# Side-chain replacements in a minibinder against a uracil-DNA glycosylase-like protein

The target is a uracil-DNA glycosylase-like domain-containing protein.

Target sequence: MDKKILIIGQAPPAVKQGLPYDTTQLYDWFEELGISKGKAQDLFDFDAVYDKFPGFASGGGHKKPSNEQMEEYWERSLKEKVENSKSILVLGGVARDFLKNKNIDKKMVFVIHPSKRNTWLYNKNKESILGKIKGLL

Starting minibinder sequence: NEEELDKRRDELPPDEYELFEFIMDMVDLHYEGQSAKDSYEILMKYLAEFAKKNGKELDEFRDFAKRIISVLKSEPNEEIAKIEIKKIILEKFQ

Here is the predicted structure of the unmutated complex.
């Protein structure tokens, strides 16, 4: 099949480096599944619910894209990518909440945001998270 | 409304902001099937580290954690639960 699994996260960082978000922890999860970086690039397309850095919160974290921003990007680009995908891996609650009401007719699985903040959540749910990803392959 | 709560989150100091985001990620997993018992255990582990880092006692957070878990156990509507839990976090830290 020509279609790839589309991975959808929240938004790009302030310094974009060719991917729409930091994928360091996500590639660690892929390694645990036996998926090399080269193979991951063959299997996956990467996007987010918004294509621009939404700014810093005063405490240094990233602002959430507004609903208006996510809807604008959905209509401009993301909807077409979803329609052309094989299936969808959703990263984190922002993307999950936005996408769950979009009547998407694709297999879609959710996993927590792949970050160091979530190490204990990942460790507790590791088999389920990796099983969800493996089920899309 | 949830947008106003997220603006208040943006004003939190870094450690409290990270705690807010951790709790909301935990809430997402609860509605994907993680038990309330597992959620409580993980939340208490995170709070122990948070308290230690910030020179506070873990006991200061037991009622806070129990309030959050009580919402997860009693509220089937995820959107309502998220709003209530965001309010609980912001009340604790603002």
């Amino acid at each position: 099949m020509d279609k790839k699994i589309l991975i959808i996260g929240q938004a790009p960082p302030a310094v974009k480096q060719g991917l729409p978000y930091d994928t360091t922890q996500l590639y660690d999860w892929f390694e645990e599944l036996g998926i090399s970086k080269g193979k991951a690039q063959d299997l996956f397309d990467f996007d987010a619910v918004y294509d621009k850095f939404p700014g810093f919160a005063s405490g240094g974290g990233h602002k959430k894209p507004s609903n208006e921003q996510m809807e604008e990007y959905w209509e401009r680009s993301l909807k077409e990518k979803v329609e052309n995908s094989k299936s969808i891996l959703v990263l984190g609650g922002v993307a999950r909440d936005f996408l769950k009401n979009k009547n998407i007719d694709k297999k879609m699985v959710f996993v927590i945001h792949p970050s160091k903040r979530n190490t204990w959540l990942y460790n507790k749910n590791k088999e389920s998270i990796l099983g969800k990803i493996k089920g899309l392959l | 409304n949830e947008e106003e709560l997220d603006k208040r989150r943006d004003e939190l100091p870094p450690d409290e902001y990270e705690l807010f985001e951790f709790i909301m990620d935990m809430v997402d997993l609860h509605y994907e099937g993680q038990s309330a018992k597992d959620s409580y255990e993980i939340l208490m582990k995170y709070l122990a580290e948070f308290a230690k880092k910030n020179g506070k006692e873990l006991d200061e957070f037991r009622d806070f954690a129990k309030r959050i878990i009580s919402v997860l156990k009693s509220e089937p509507n995820e959107e309502i639960a998220k709003i209530e839990i965001k309010k609980i976090i912001l009340e604790k830290f603002q």

All structures here are computer models, and the effects on binding are predicted from them rather than measured.

## Helix 2 and its neighbours

Predicted affinity decreases following two replacements in the starting binder, phenylalanine 22 to serine and lysine 82 to asparagine. Phe22 originally lies against the target's Arg117 and Leu121, while Lys82 pairs with target Asp97, close to Arg96. The mutant cannot be placed reliably on the target, so its contacts are unknown. Losing either the aromatic ring or the charge could be responsible.

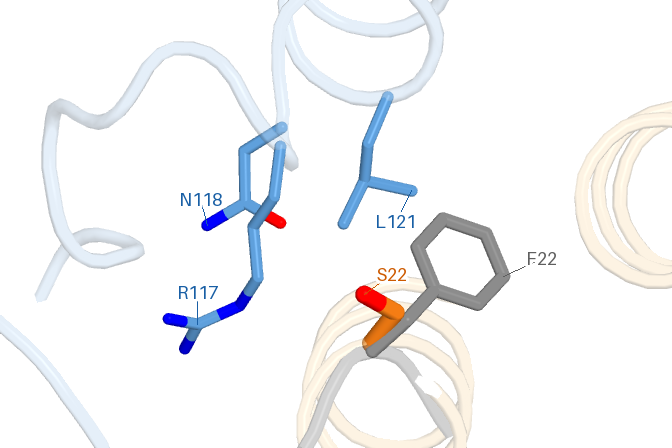
Phenylalanine 22 to serine, with the old side chain gray, the new one orange, and target Arg117, Asn118 and Leu121 blue. Here and below, any dashes link polar atoms that lie close in one sampled model; the description keeps to bonds found in a majority of the models.

Changing aspartate 28 to glycine and isoleucine 42 to methionine appears to impair predicted binding. Asp28 forms a salt bridge with target Arg96, hydrogen-bonds to the Gly93 backbone and rests on Phe110; glycine keeps almost none of this and may also loosen the helix. Ile42 touches target Trp120, Leu121 and Lys124, whereas methionine retains only Leu121. The two effects cannot be separated.

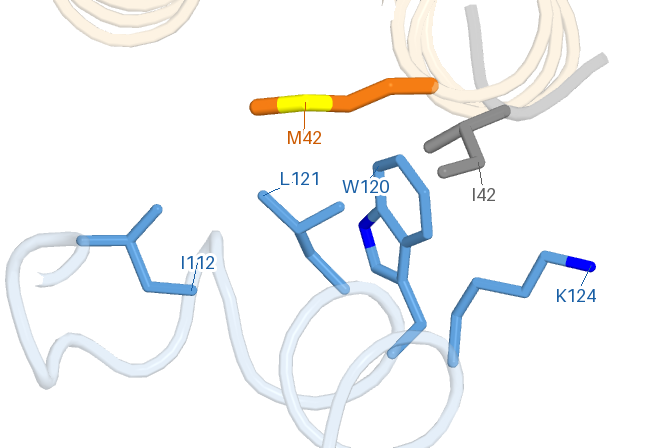
Isoleucine 42 to methionine, beside target Ile112, Trp120, Leu121 and Lys124.

When arginine 9 is changed to lysine, the modelled complex is about as tight as before. Arg9, on helix 1, only grazes target His62, Lys63 and Lys64, and lysine makes no lasting contact, so there is probably little to lose. The starting design remains the parent sequence, the best so far and the basis for each new mutant.

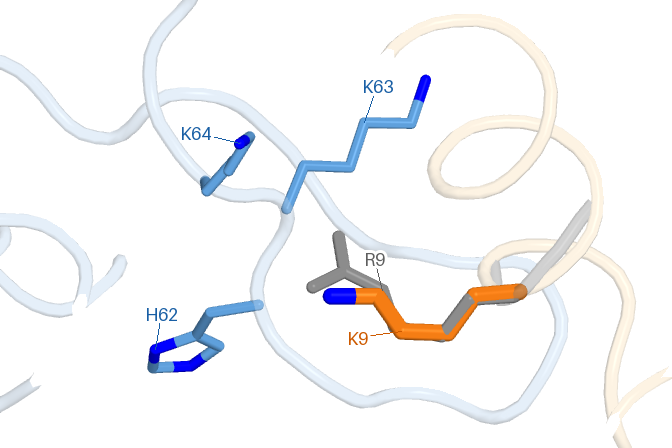
Arginine 9 to lysine, near target His62, Lys63 and Lys64.

The leucine 29 to valine mutant is predicted to bind about as strongly as the parent sequence. Leu29, on helix 2, reaches target Ile112 and Leu121, while the shorter valine keeps only Leu121. A smaller hydrophobic residue seems tolerable here, but it is not carried forward.

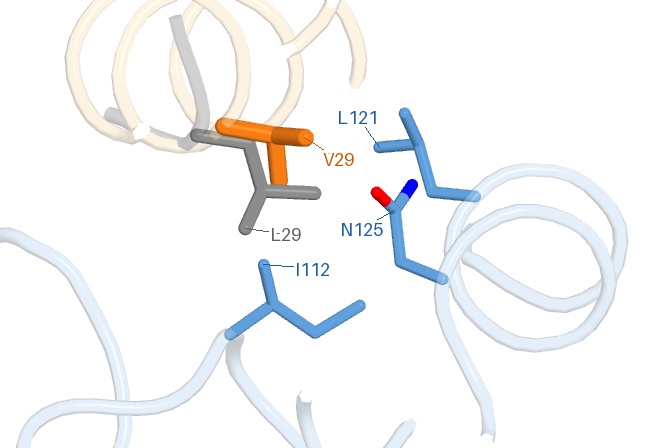
Leucine 29 to valine, facing target Ile112, Leu121 and Asn125.

Relative to the parent sequence, computed affinity falls on changing tyrosine 17 to asparagine and isoleucine 42 to tyrosine. Tyr17 lies on target Ala57 and Gly61 and hydrogen-bonds to the His62 backbone; asparagine holds none of these. Tyr42 keeps target Trp120 and Lys124 but loses Leu121. Either loss of packing could explain the result.

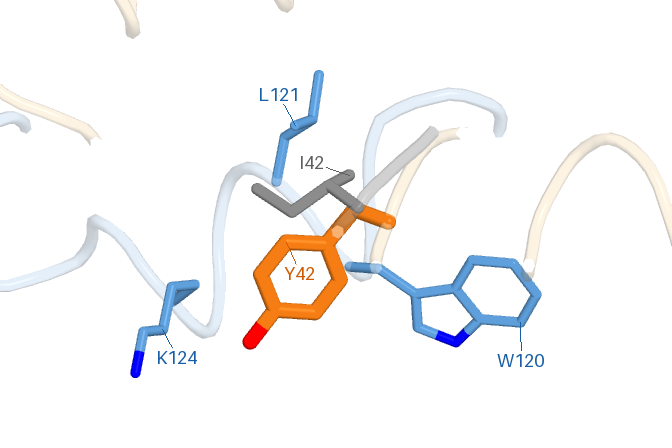
Isoleucine 42 to tyrosine, with target Trp120, Leu121 and Lys124.

## Around the target's glycine-rich loop and Arg117

Changing arginine 9 to lysine together with proline 13 to lysine appears to improve predicted binding. Lys9 again gives up the arginine's faint contacts. Pro13, in the loop before helix 2, has no persistent partner, and Lys13 merely brushes target Gly59. Nearby, however, binder Asp10 gains a backbone hydrogen bond to target Gly59, Pro14 meets target Gly60, and Tyr17 trades packing against target Ala57 for His62.

Since Lys9 alone makes little difference, the gain likely comes from Lys13 or from the combination. Removing the proline may let the backbone settle against the target loop. Both replacements enter the parent sequence.

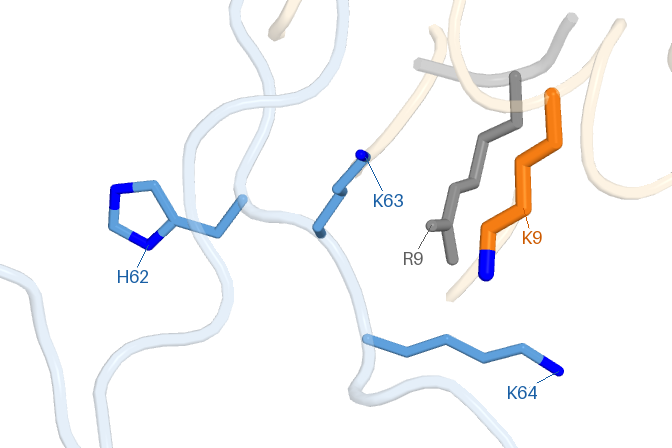
Arginine 9 to lysine in the double mutant, near target His62, Lys63 and Lys64.

When glutamate 21 is changed to arginine, the predicted complex is weaker. Both side chains lie against target Arg117, but the new one brings a positive charge up to another, and repulsion is a plausible cost. Binder Tyr17 also loses its packing with target Gly61 and His62.

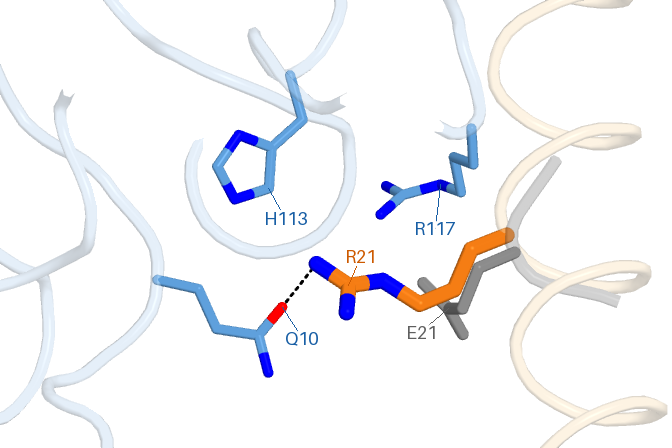
Glutamate 21 to arginine, beside target Gln10, His113 and Arg117.

The aspartate 10 to leucine mutant is expected to bind far more weakly than the parent sequence. Asp10, on helix 1, touches target Ala57 and makes backbone hydrogen bonds with Ser58 and Gly59. Leucine contacts target Ala57 and Lys63, but the hydrogen bonds disappear. Even bonds between backbones seem to depend on which side chain sits here.

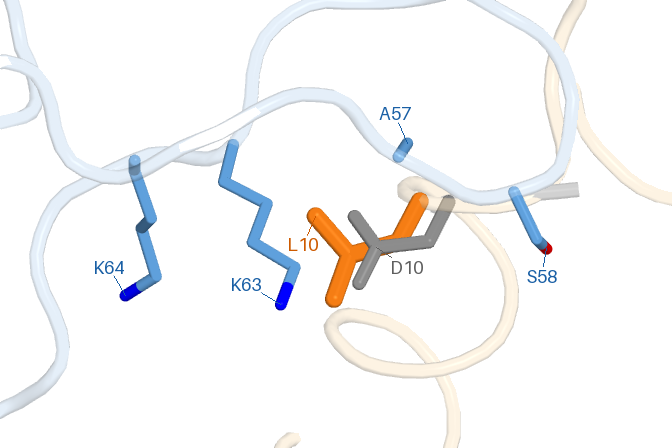
Aspartate 10 to leucine, against target Ala57, Ser58, Lys63 and Lys64.

## The target helices bearing Arg96 and Trp120

Predicted affinity is roughly maintained on changing aspartate 28 to glutamate. The salt bridge to target Arg96 gives way to glancing contacts with Gly93 and Arg96, which suggests that this ion pair contributes little. The parent sequence keeps aspartate.

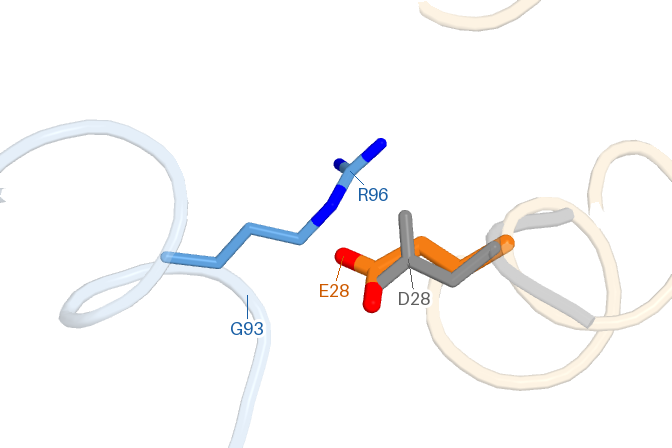
Aspartate 28 to glutamate, near target Gly93 and Arg96.

Changing phenylalanine 22 to leucine and glutamine 34 to valine appears to impair binding in the model. Leu22 keeps target Arg117 but no longer reaches Leu121. Val34, in the loop after helix 2, cannot make the glutamine's hydrogen bond to target Asn125. Contacts with the glycine-rich loop shift too, so no single cause stands out.

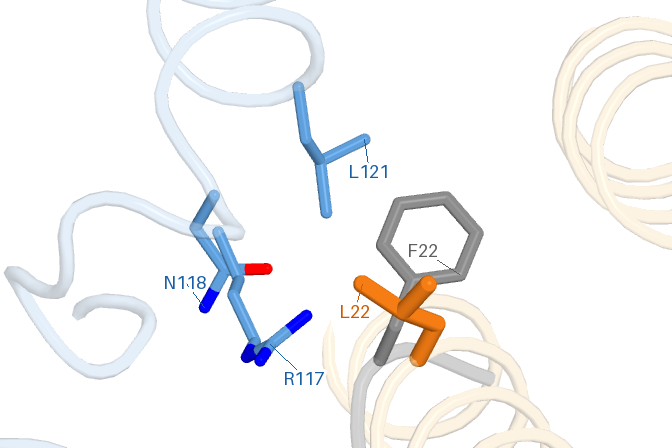
Phenylalanine 22 to leucine, with target Arg117, Asn118 and Leu121.

When glutamate 21 to serine and lysine 45 to aspartate are introduced together, the computed complex is weaker. Position 21 still touches target Arg117, and position 45, on helix 3, still touches target Trp120, so the direct contacts do not explain it. Farther off, binder Asp10 loses its hydrogen bond to target Gly59, which may contribute.

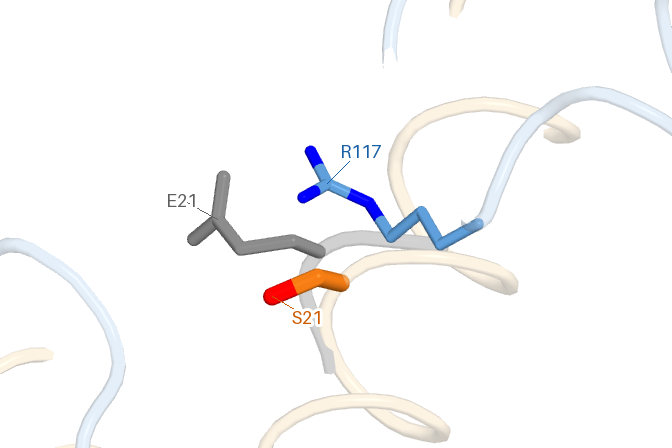
Glutamate 21 to serine, beside target Arg117.

The mutant combining aspartate 28 to asparagine with lysine 45 to phenylalanine is predicted to bind more weakly than the parent sequence. Asn28 exchanges the salt bridge with target Arg96 for a hydrogen bond and packing, while Phe45 rests on target Trp120 as lysine does. These modest changes leave the cause unclear.

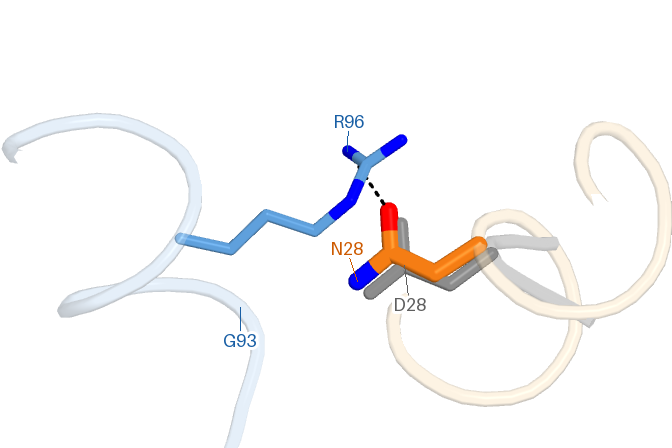
Aspartate 28 to asparagine, near target Gly93 and Arg96.

Modelled affinity drops sharply on changing tyrosine 46 to leucine. In the parent sequence, Tyr46 reaches from helix 3 to target Arg117; leucine sits on target Trp120 instead. Arg117 also loses its packing with binder Glu21 and its salt bridge with binder Asp25. The tyrosine may therefore hold this arginine where helix 2 can engage it.

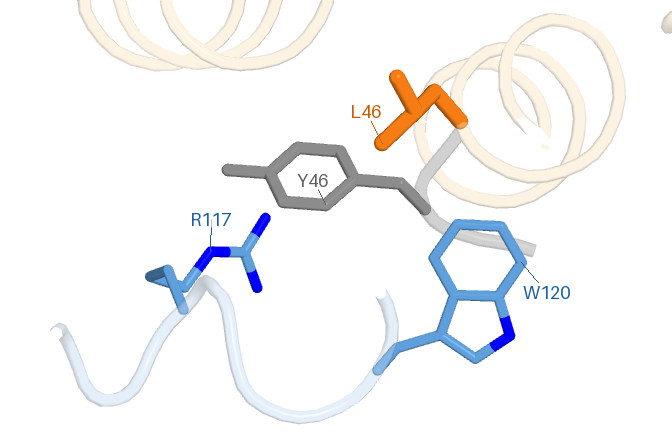
Tyrosine 46 to leucine, with target Arg117 and Trp120.

Changing glutamate 78 to tryptophan appears to have little effect on predicted binding. This helix 5 residue goes from a salt bridge with target Arg96 to lying against it. The new packing may offset the lost charge pair, and the replacement is not kept.

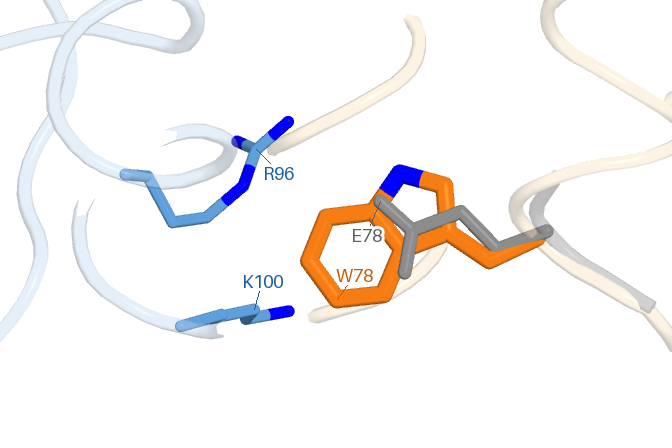
Glutamate 78 to tryptophan, beside target Arg96 and Lys100.

## The two ends of helix 2

When proline 14 is changed to asparagine, the predicted complex is weaker. Pro14 rests on target Gly60, whereas asparagine makes a backbone hydrogen bond to Gly59, and binder Tyr17 loses its packing with target His62. The new bond apparently does not compensate, perhaps because proline also stiffens the start of the helix.

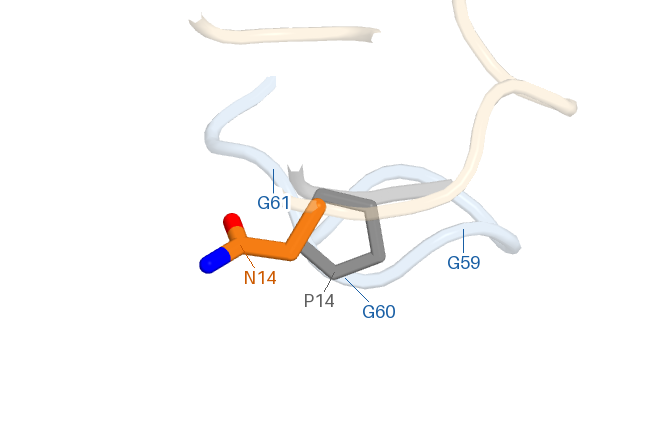
Proline 14 to asparagine, against target Gly59, Gly60 and Gly61.

The glutamine 34 to methionine mutant is predicted to bind more strongly than the parent sequence. The hydrogen bond to target Asn125 goes, and methionine settles against target Leu121. Covering more of this leucine probably repays more than a polar contact for which water competes. Met34 joins Lys9 and Lys13 in the parent sequence.

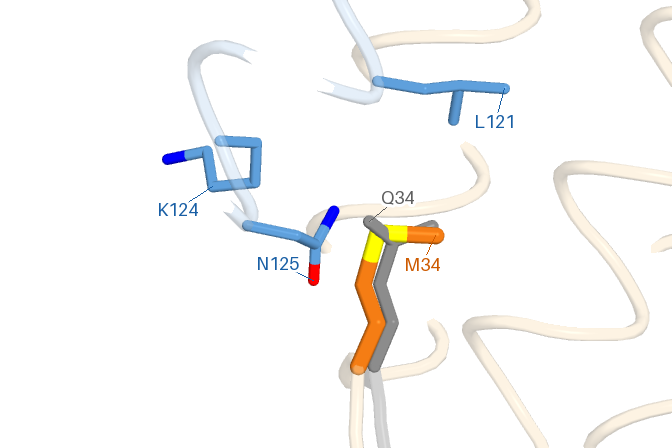
Glutamine 34 to methionine, with target Leu121, Lys124 and Asn125.

Against this new parent sequence, computed affinity falls steeply on changing glutamate 32 to leucine. The salt bridge to target Lys132 is replaced by contact with target Phe110. Here the charge pair seems to be worth much more than the added hydrophobic packing.

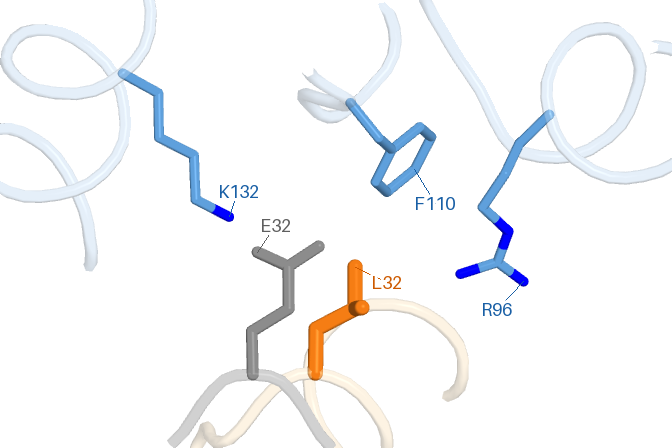
Glutamate 32 to leucine, near target Arg96, Phe110 and Lys132.

## The surface around target Leu121

Changing isoleucine 42 to threonine and glutamate 49 to lysine appears to impair predicted binding. Position 42 keeps target Leu121 and Lys124, position 49 keeps target Trp120, and binder Glu41 even gains a salt bridge to Lys124. The contacts do not account for the decline, though a more polar residue at 42 or the reversed charge at 49 might.

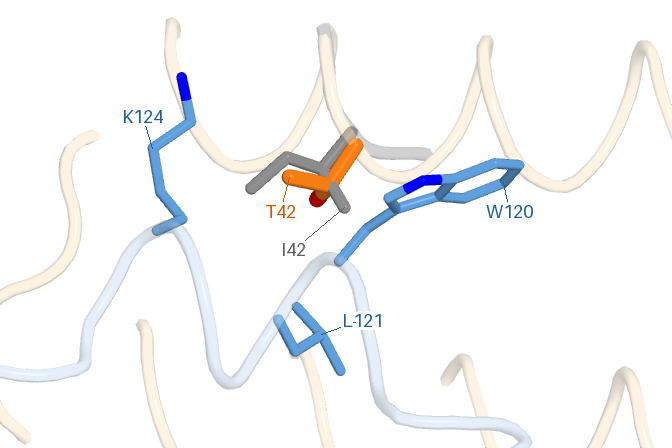
Isoleucine 42 to threonine, with target Trp120, Leu121 and Lys124.

When aspartate 25 to serine and leucine 29 to tyrosine are introduced, the modelled complex is far weaker. Serine loses the aspartate's salt bridge to target Arg117 and hydrogen bond to Asn118. Tyr29 keeps the leucine's contacts with target Ile112, Leu121 and Asn125, adding Ile129 and a hydrogen bond to the Ile112 backbone, while binder Met26 comes off Leu121. The lost polar network, crowding by the ring, or both could be responsible.

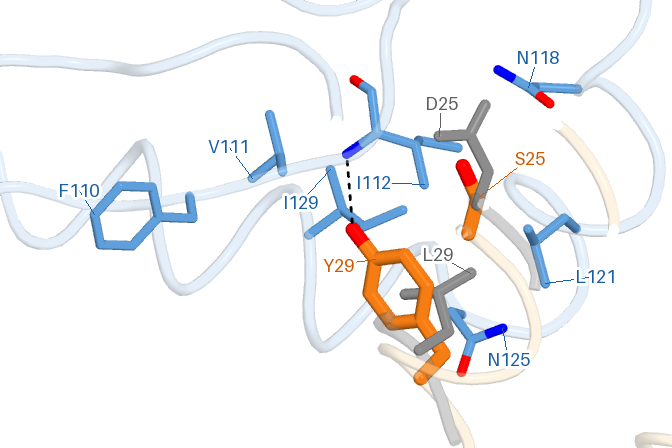
Leucine 29 to tyrosine and aspartate 25 to serine, among target residues including Ile112, Asn118, Leu121, Asn125 and Ile129.

## The interface as a whole

The best design carries arginine 9 to lysine, proline 13 to lysine and glutamine 34 to methionine. It is predicted to bind far better than the starting design, and its interface is modelled with confidence.

Final sequence: NEEELDKRKDELKPDEYELFEFIMDMVDLHYEGMSAKDSYEILMKYLAEFAKKNGKELDEFRDFAKRIISVLKSEPNEEIAKIEIKKIILEKFQ

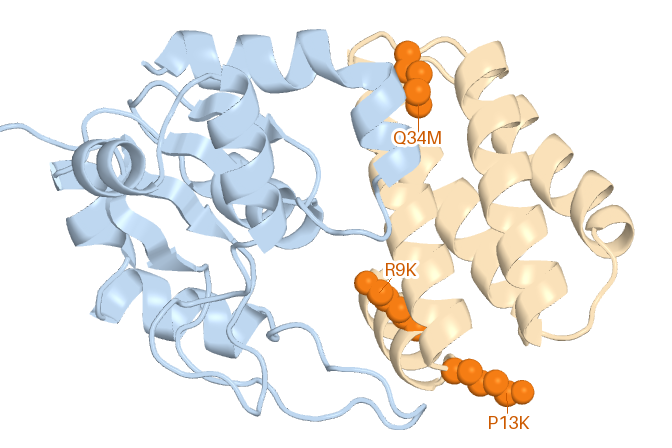
The final complex, with the target pale blue, the binder pale orange, and side chains that differ from the start as orange spheres.

The predictions favor a hydrophobic cover over target Leu121, supplied by binder Phe22, Met26, Leu29, Met34 and Ile42, with valine tolerated at 29. Beside it, binder Lys45, Tyr46 and Glu49 lie along target Trp120. Tyrosine is much preferred to leucine at 46.

Around this patch, they favor acidic residues facing the target's positive charges: binder Glu32 for Lys132, and binder Glu18, Glu21 and Asp25 around Arg117, although Glu18 is untested and Asp25 is changed only in a pair. Binder positions 28 and 78, opposite target Arg96, are more forgiving, accepting glutamate and tryptophan respectively. At the target's glycine-rich loop, the preferred binder residues are Asp10 and Pro14, along with the Lys9 and Lys13 pair.

The predictions argue most strongly against leucine at 10, 32 or 46 and against Ser25 combined with Tyr29. They also disfavor arginine at 21, asparagine at 14, and every tested pair that replaces Phe22 or Ile42.